# Designing a minibinder for a DUF465 domain-containing protein

The target is a DUF465 domain-containing protein, or possibly one domain of it. Its binding site is a mostly helical surface of hydrophobic side chains interspersed with charged ones.

Target sequence: MHTAIFWGECMAREPDFVPPQTSEMRALWRRHQDPDIRRLLLEINHLRNVLREMDDLRAVVDRAWKDDIGGQLVALEKMRYRLLEERVRRGLLDP

The starting binder has 65 residues and meets this site with two helices: NDFAEFIKTIQEIIAVLNNIAIMIKNIANSKDEEDRKDYKRRLRGFVDELDRLVDEFIEESEKLS

The two are predicted to dock like this:
């Protein structure tokens, strides 16, 4: 508890933060050999991959539900919208 | 910490989604009405859990942003 509060205070975000695009992350990786920067890039990439895995599974389950049960499962729609917001924030939205 | 809780919630959602997919498959393939009734009961339980976890995921994601 106490340690978590202290840690959070040290990790304050800038007000106008723009999330790094995948191309920017690759460029940072190529330009920097600093182990701390590379470790953070790996962690960001890991989180993004786990979110992608979740969204892929969401889509599979959504299809199965509509095919075999029928109708719309609200929880899956909430997930879809939240993950869509993240894609837009990162500039990954397709036209 | 907030990141650890967020990742844990995502992992729980993945697990529940897998269980939902399995129950849907079992219902479609079941030859026994008593088995199908059990699968439908378990599916309802997993759907309820998914609803709770998705609300947590949304809340936690907004807190981090």
């Amino acid at each position: 508890m106490h340690t978590a509060i202290f840690w959070g205070e040290c990790m304050a975000r800038e007000p106008d933060f723009v999330p790094p695009q995948t191309s920017e992350m690759r460029a940072l990786w190529r330009r920097h050999q600093d182990p701390d920067i590379r470790r953070l890039l790996l962690e960001i990439n890991h989180l993004r991959n786990v979110l992608r895995e979740m969204d892929d599974l969401r889509a599979v389950v959504d299809r199965a539900w509509k095919d075999d049960i029928g109708g719309q499962l609200v929880a899956l729609e909430k997930m879809r919208y939240r993950l869509l917001e993240e894609r837009v924030r990162r500039g990954l939205l397709d036209p | 910490n907030d990141f650890a809780e967020f990742i844990k919630t995502i992992q729980e959602i993945i697990a529940v989604l897998n269980n939902i997919a399995i129950m849907i498959k079992n219902i479609a393939n079941s030859k026994d009405e008593e088995d199908r009734k059990d699968y439908k009961r378990r599916l309802r339980g997993f759907v309820d859990e998914l609803d709770r976890l998705v609300d947590e995921f949304i809340e936690e994601s907004e807190k981090l942003s």

Every structure and binding outcome here is computed rather than measured. Each step makes substitutions in the template, meaning the best binder so far.

## Step 1

On helix 2, Val47 contacts target Trp65 and Leu73, while Val54 meets target Ala75, Lys78 and Met79. With alanine in place of Val47 and leucine in place of Val54, is binding tighter, looser or the same?

Prediction: Far looser. No reliable complex emerges. Alanine may leave a gap, or leucine may crowd its neighbours.

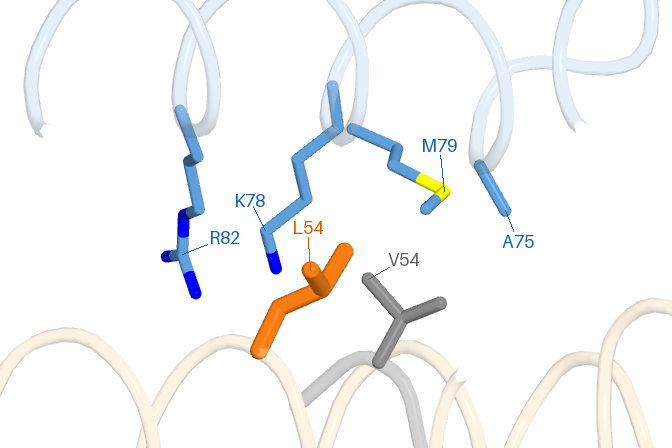
Leucine (orange) in place of Val54 (gray), with target Ala75, Lys78, Met79 and Arg82 in blue. The close-ups each come from a single predicted structure, whose polar contacts are dashed; the description keeps to bonds found in a majority of the models.

## Step 2

On helix 1, Ile10, Ile13 and Ile14 surround target Met54 and its neighbours. Are glutamate in place of Ile10, phenylalanine in place of Ile13 and asparagine in place of Ile14 likely to hurt the interaction?

Prediction: Yes, badly. The binder has no dependable placement, plausibly because polar groups are costly to bury against a hydrophobic patch.

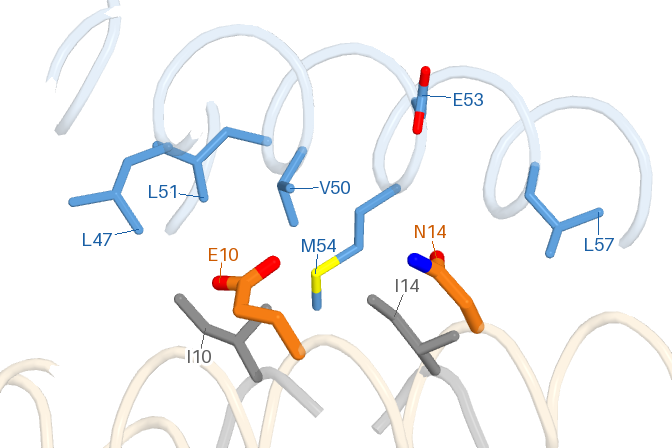
Glutamate in place of Ile10 and asparagine in place of Ile14, near target Val50, Leu51, Glu53 and Met54.

## Step 3

Ile7 grazes target Leu47, Leu50 contacts target Ala75 and Leu76, and Ile58 lies against target Lys78 and Arg82. Would histidine in place of Ile7, phenylalanine in place of Leu50 and glutamate in place of Ile58 give a better binder?

Prediction: No, a much worse one. The binding mode becomes uncertain. The phenylalanine ring may be too bulky, though any of the three could be responsible.

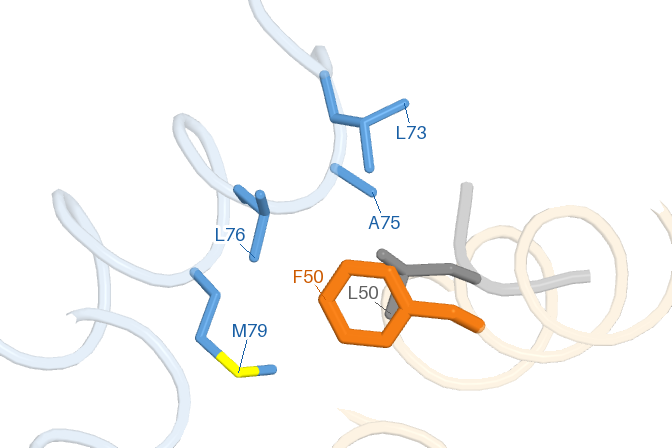
Phenylalanine in place of Leu50, beside target Leu73, Ala75, Leu76 and Met79.

## Step 4

Phe6 rests on target Leu47, Ile10 on target Val50, Leu51 and Met54, and Leu43 on target Trp65. Do methionine in place of Phe6, valine in place of Ile10 and alanine in place of Leu43 weaken or strengthen the association?

Prediction: They weaken it. Binder Met6 and Val10 keep the same partners, but Ala43 hardly reaches target Trp65. Smaller side chains probably bury less surface, despite contacts gained elsewhere.

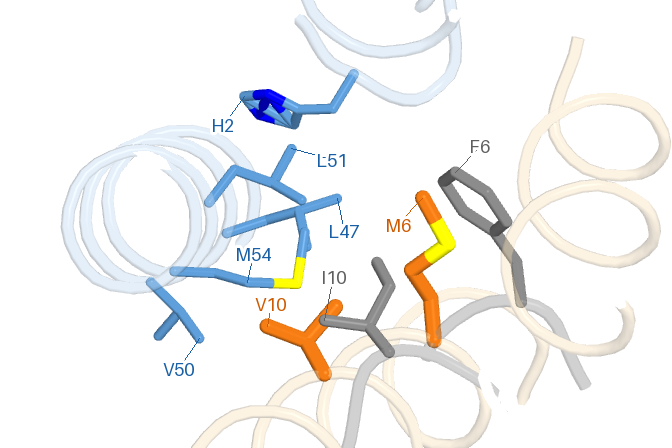
Valine in place of Ile10 and methionine in place of Phe6, near target Leu47, Val50, Leu51 and Met54.

## Step 5

Late in helix 2, Phe57 sits among target Leu51, Met54, Arg82 and Leu83, and Ser61 hydrogen-bonds to that arginine. True or false: isoleucine in place of Phe57 with glutamine in place of Ser61 weakens binding?

Prediction: True, and greatly. No convincing complex forms. Isoleucine probably cannot fill the space the ring occupies.

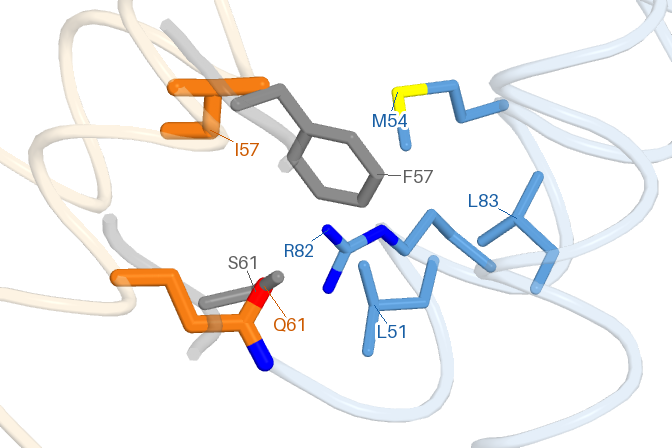
Isoleucine in place of Phe57 and glutamine in place of Ser61, with target Leu51, Met54, Arg82 and Leu83.

## Step 6

Asp51 brushes target Ala75 and Lys78, lying between binder Leu43, on target Trp65, and binder Phe57, in its largely hydrophobic pocket. What is the verdict on phenylalanine in place of Leu43, alanine in place of Asp51 and tyrosine in place of Phe57?

Prediction: Much looser binding. The contacts cannot be assigned reliably. Burying tyrosine's hydroxyl is one possible cost, and crowding the target tryptophan is another.

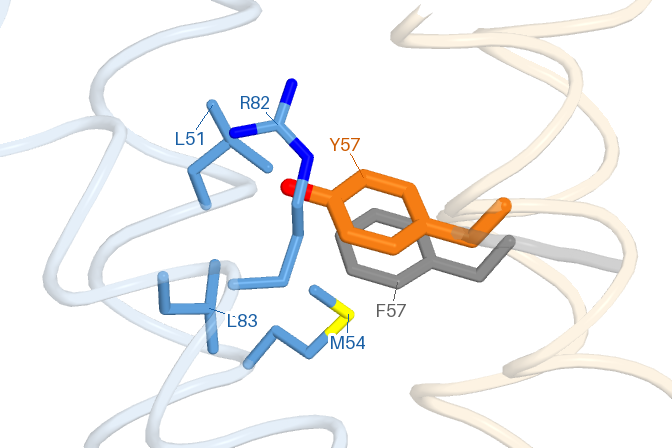
Tyrosine in place of Phe57, among target Leu51, Met54, Arg82 and Leu83.

## Step 7

Phe3 has no stable partner, Ala21 just reaches target Val61, and Leu50 covers target Ala75 and Leu76. Would tyrosine in place of Phe3, glutamine in place of Ala21 and asparagine in place of Leu50 harm the interaction?

Prediction: Yes, severely. The binder finds no clear seat. Putting polar asparagine into a hydrophobic contact is a plausible cause.

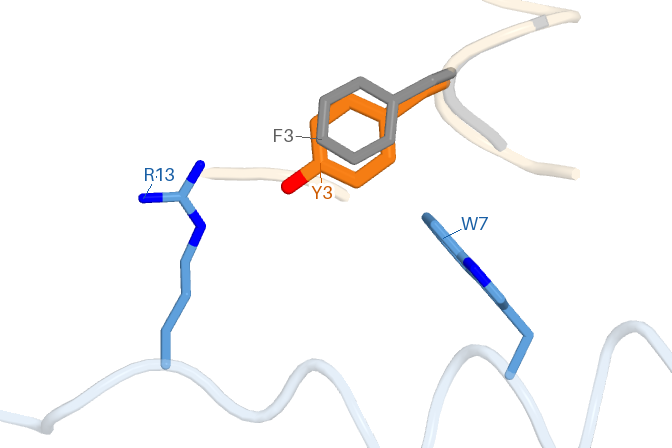
Tyrosine in place of Phe3, overlaid on the template's pose, with target Trp7 and Arg13.

## Step 8

Asn18 lightly touches target Leu57, and Ser61 hydrogen-bonds to target Arg82. Would glycine in place of Asn18 and glutamine in place of Ser61 improve on the template?

Prediction: No, the binder is worse. Gly18 keeps the light touch, but Gln61 loses the hydrogen bond. Binder Phe57 loses target Arg82 and Leu83, although binder Glu62 gains a salt bridge to that arginine. Glycine may also destabilise helix 1. Since a complex survives with Gln61, losing Phe57 looks like the larger problem in step 5.

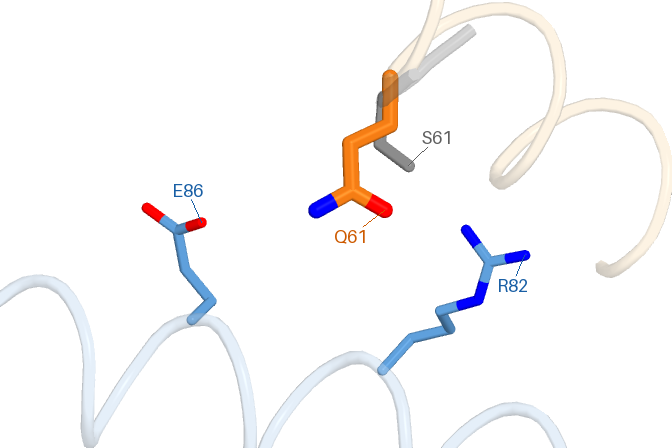
Glutamine in place of Ser61, near target Arg82 and Glu86.

## Step 9

Phe6 contacts target Leu47, Leu17 meets target Leu57, Arg58 and Val61, and Ile58 meets target Lys78 and Arg82. Do serine in place of Phe6, isoleucine in place of Leu17 and phenylalanine in place of Ile58 strengthen or weaken the association?

Prediction: They weaken it sharply. No trustworthy arrangement remains. Serine gives up hydrophobic surface, and the other two shapes may fit poorly.

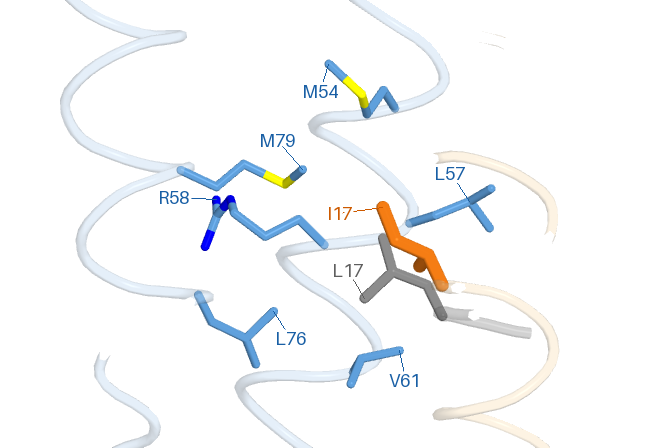
Isoleucine in place of Leu17, with target Leu57, Arg58, Val61 and Met79.

## Step 10

Phe6 lies against target Leu47, while Glu62, near the end of helix 2, makes no lasting target contact. True or false: tyrosine in place of Phe6 with lysine in place of Glu62 makes a weaker binder?

Prediction: False, it becomes stronger, and both substitutions enter the template. Tyr6 keeps target Leu47, now joined by binder Ile7, while binder Leu50 loses target Leu76. Lys62 has no steady partner, so the contacts do not clearly explain the gain.

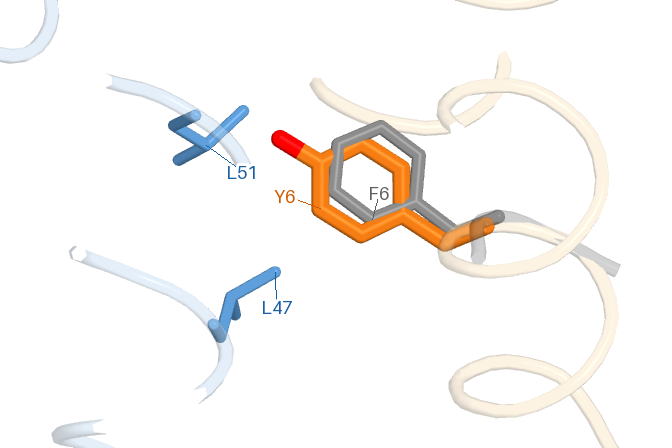
Tyrosine in place of Phe6, beside target Leu47 and Leu51.

## Step 11

Leu17 contacts target Leu57 and Val61, Ile24 meets target Ala64, Trp65, Asp68 and Ile69, and Phe57 fills the pocket by target Leu51. With phenylalanine in place of Leu17, methionine in place of Ile24 and glutamine in place of Phe57, is binding tighter, looser or unchanged?

Prediction: Far looser. No credible complex appears. As in steps 5 and 6, replacing Phe57 is a suspect, though it never changes alone.

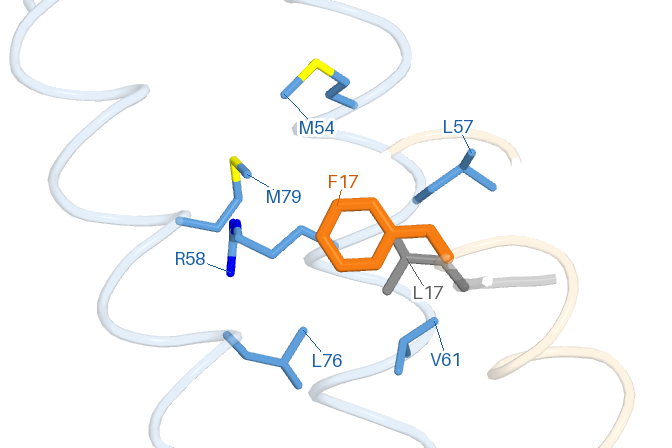
Phenylalanine in place of Leu17, near target Met54, Leu57, Arg58 and Val61.

## Step 12

Along helix 1, Asn18 skims target Leu57, Ala21 skims target Val61, and Ala28 has no regular partner. Are arginine in place of Asn18, leucine in place of Ala21 and lysine in place of Ala28 likely to hurt binding?

Prediction: No, they should help, and all three join the template. Arg18 forms a salt bridge with target Glu53, Lys28 forms one with target Asp68, and Leu21 covers target Val60 and Val61. The longer side chains seem to extend the interface with matching chemistry, though their separate contributions are unknown.

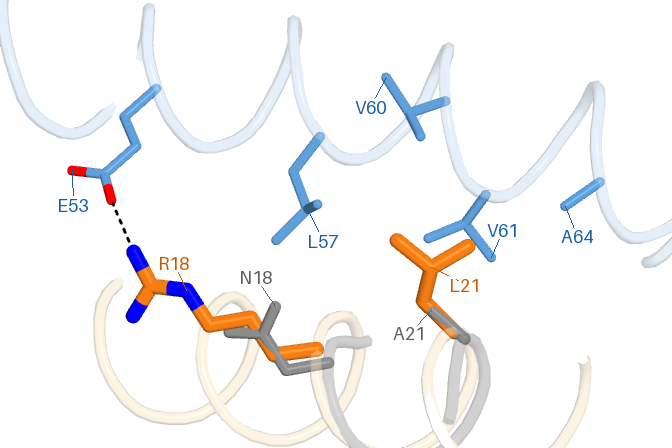
Leucine in place of Ala21 and arginine in place of Asn18, with target Glu53, Leu57, Val60 and Val61.

## Step 13

Ile13 contacts target Met54 and Met79, Leu17 contacts target Leu57 and Val61, and Asp55 pairs with target Lys78. Would leucine in place of Ile13, isoleucine in place of Leu17 and glutamate in place of Asp55 give a better binder?

Prediction: No, a worse one. All three keep their partners and Ile17 adds target Met79, but binder Ile10 loses target Val50 and Met54, and binder Ile7 loses target His46. Altered branching may shift how helix 1 sits.

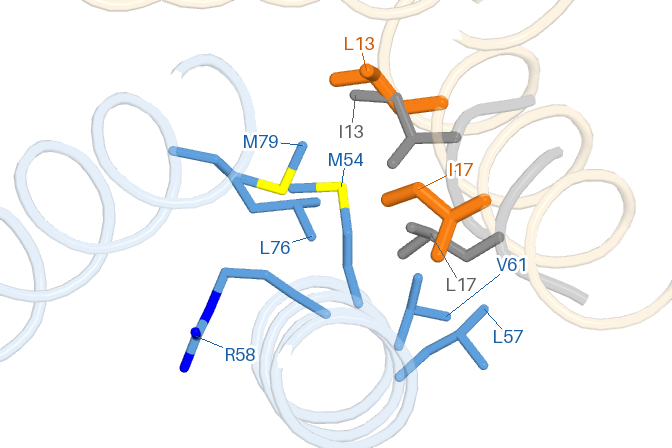
Isoleucine in place of Leu17 and leucine in place of Ile13, near target Met54, Leu57, Val61 and Met79.

## Step 14

Tyr6 rests on target Leu47, and Lys25 has no persistent target contact. Do phenylalanine in place of Tyr6 and arginine in place of Lys25 weaken or strengthen the association?

Prediction: Neither to any real extent, so the template stays. Phe6 keeps the contact, Arg25 finds none, and binder Phe57 loses target Leu83. The hydroxyl appears dispensable, which hints at a role for Lys62 in step 10 without proving it.

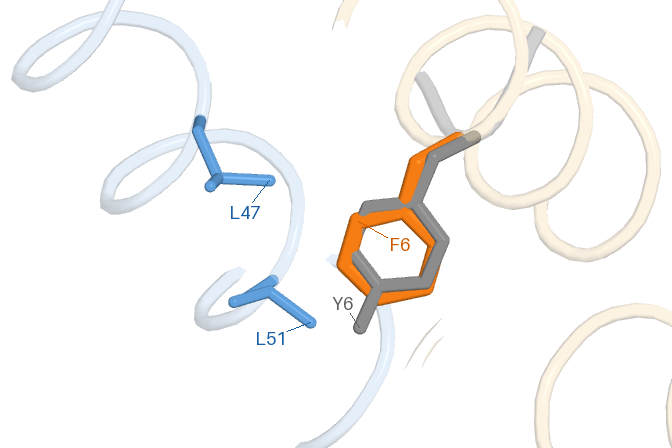
Phenylalanine in place of Tyr6, beside target Leu47 and Leu51.

## Step 15

Neither Lys31, in the binder's loop, nor Lys63, on helix 2, steadily touches the target. True or false: threonine in place of Lys31 with alanine in place of Lys63 weakens binding?

Prediction: False; binding barely shifts, and the template is kept. Neither new residue engages the target, which probably explains the tolerance.

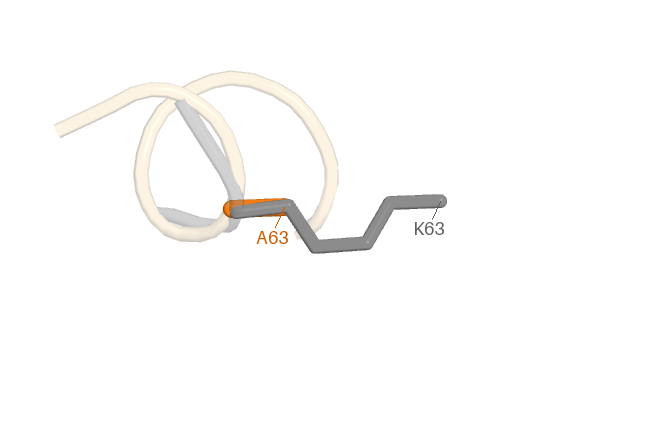
Alanine in place of Lys63, with no target residue close enough to show.

## Step 16

Val47 contacts target Trp65 and Leu73, and Val54 contacts target Ala75, Lys78 and Met79. What is the verdict on isoleucine in place of Val47 and glutamine in place of Val54?

Prediction: About the same binding, so neither is carried forward. Ile47 keeps both partners. Gln54 hydrogen-bonds to target Arg82 and the backbone of target Ala75 and Met79, and binder Tyr6 bonds to target Glu86. Losses, including binder Asp55's salt bridge to target Lys78, may offset these gains.

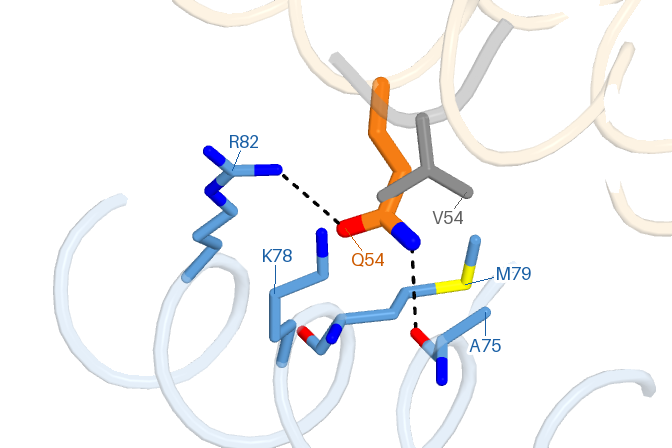
Glutamine in place of Val54, with target Ala75, Lys78, Met79 and Arg82.

## What the target wants

The best design comes from step 12 and is predicted to bind far better than the start. It carries the new residues Tyr6, Arg18, Leu21, Lys28 and Lys62.

Final sequence: NDFAEYIKTIQEIIAVLRNILIMIKNIKNSKDEEDRKDYKRRLRGFVDELDRLVDEFIEESKKLS

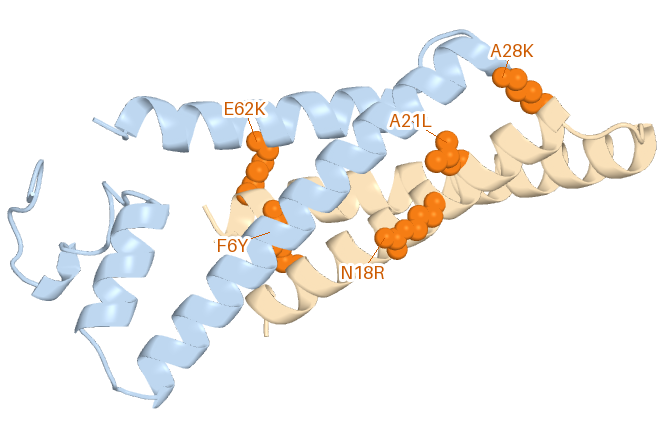
The final complex, with the target pale blue, the binder pale orange and side chains that differ from the start as orange spheres.

The predictions favor a hydrophobic face across both binder helices. On helix 1, this means an aromatic ring at position 6 against target Leu47, isoleucines at 10, 13 and 14 around target Met54, leucine at 17 by target Val61 and isoleucine at 24 by target Trp65. On helix 2, it means aliphatic side chains at 43, 47, 50 and 58, and phenylalanine at 57. Valine suits position 54, where a hydrogen-bonding glutamine is also tolerated alongside Ile47.

Around that face, they favor leucine at binder position 21, positive charges at 18 and 28 facing target Glu53 and Asp68, aspartate at 55 for target Lys78, and serine at 61 for target Arg82.

They disfavor combinations that replace binder Phe57, shrink core side chains, bury polar groups without partners or reshape Leu17, even to isoleucine. Because every step combines substitutions, these preferences for single positions remain inferences.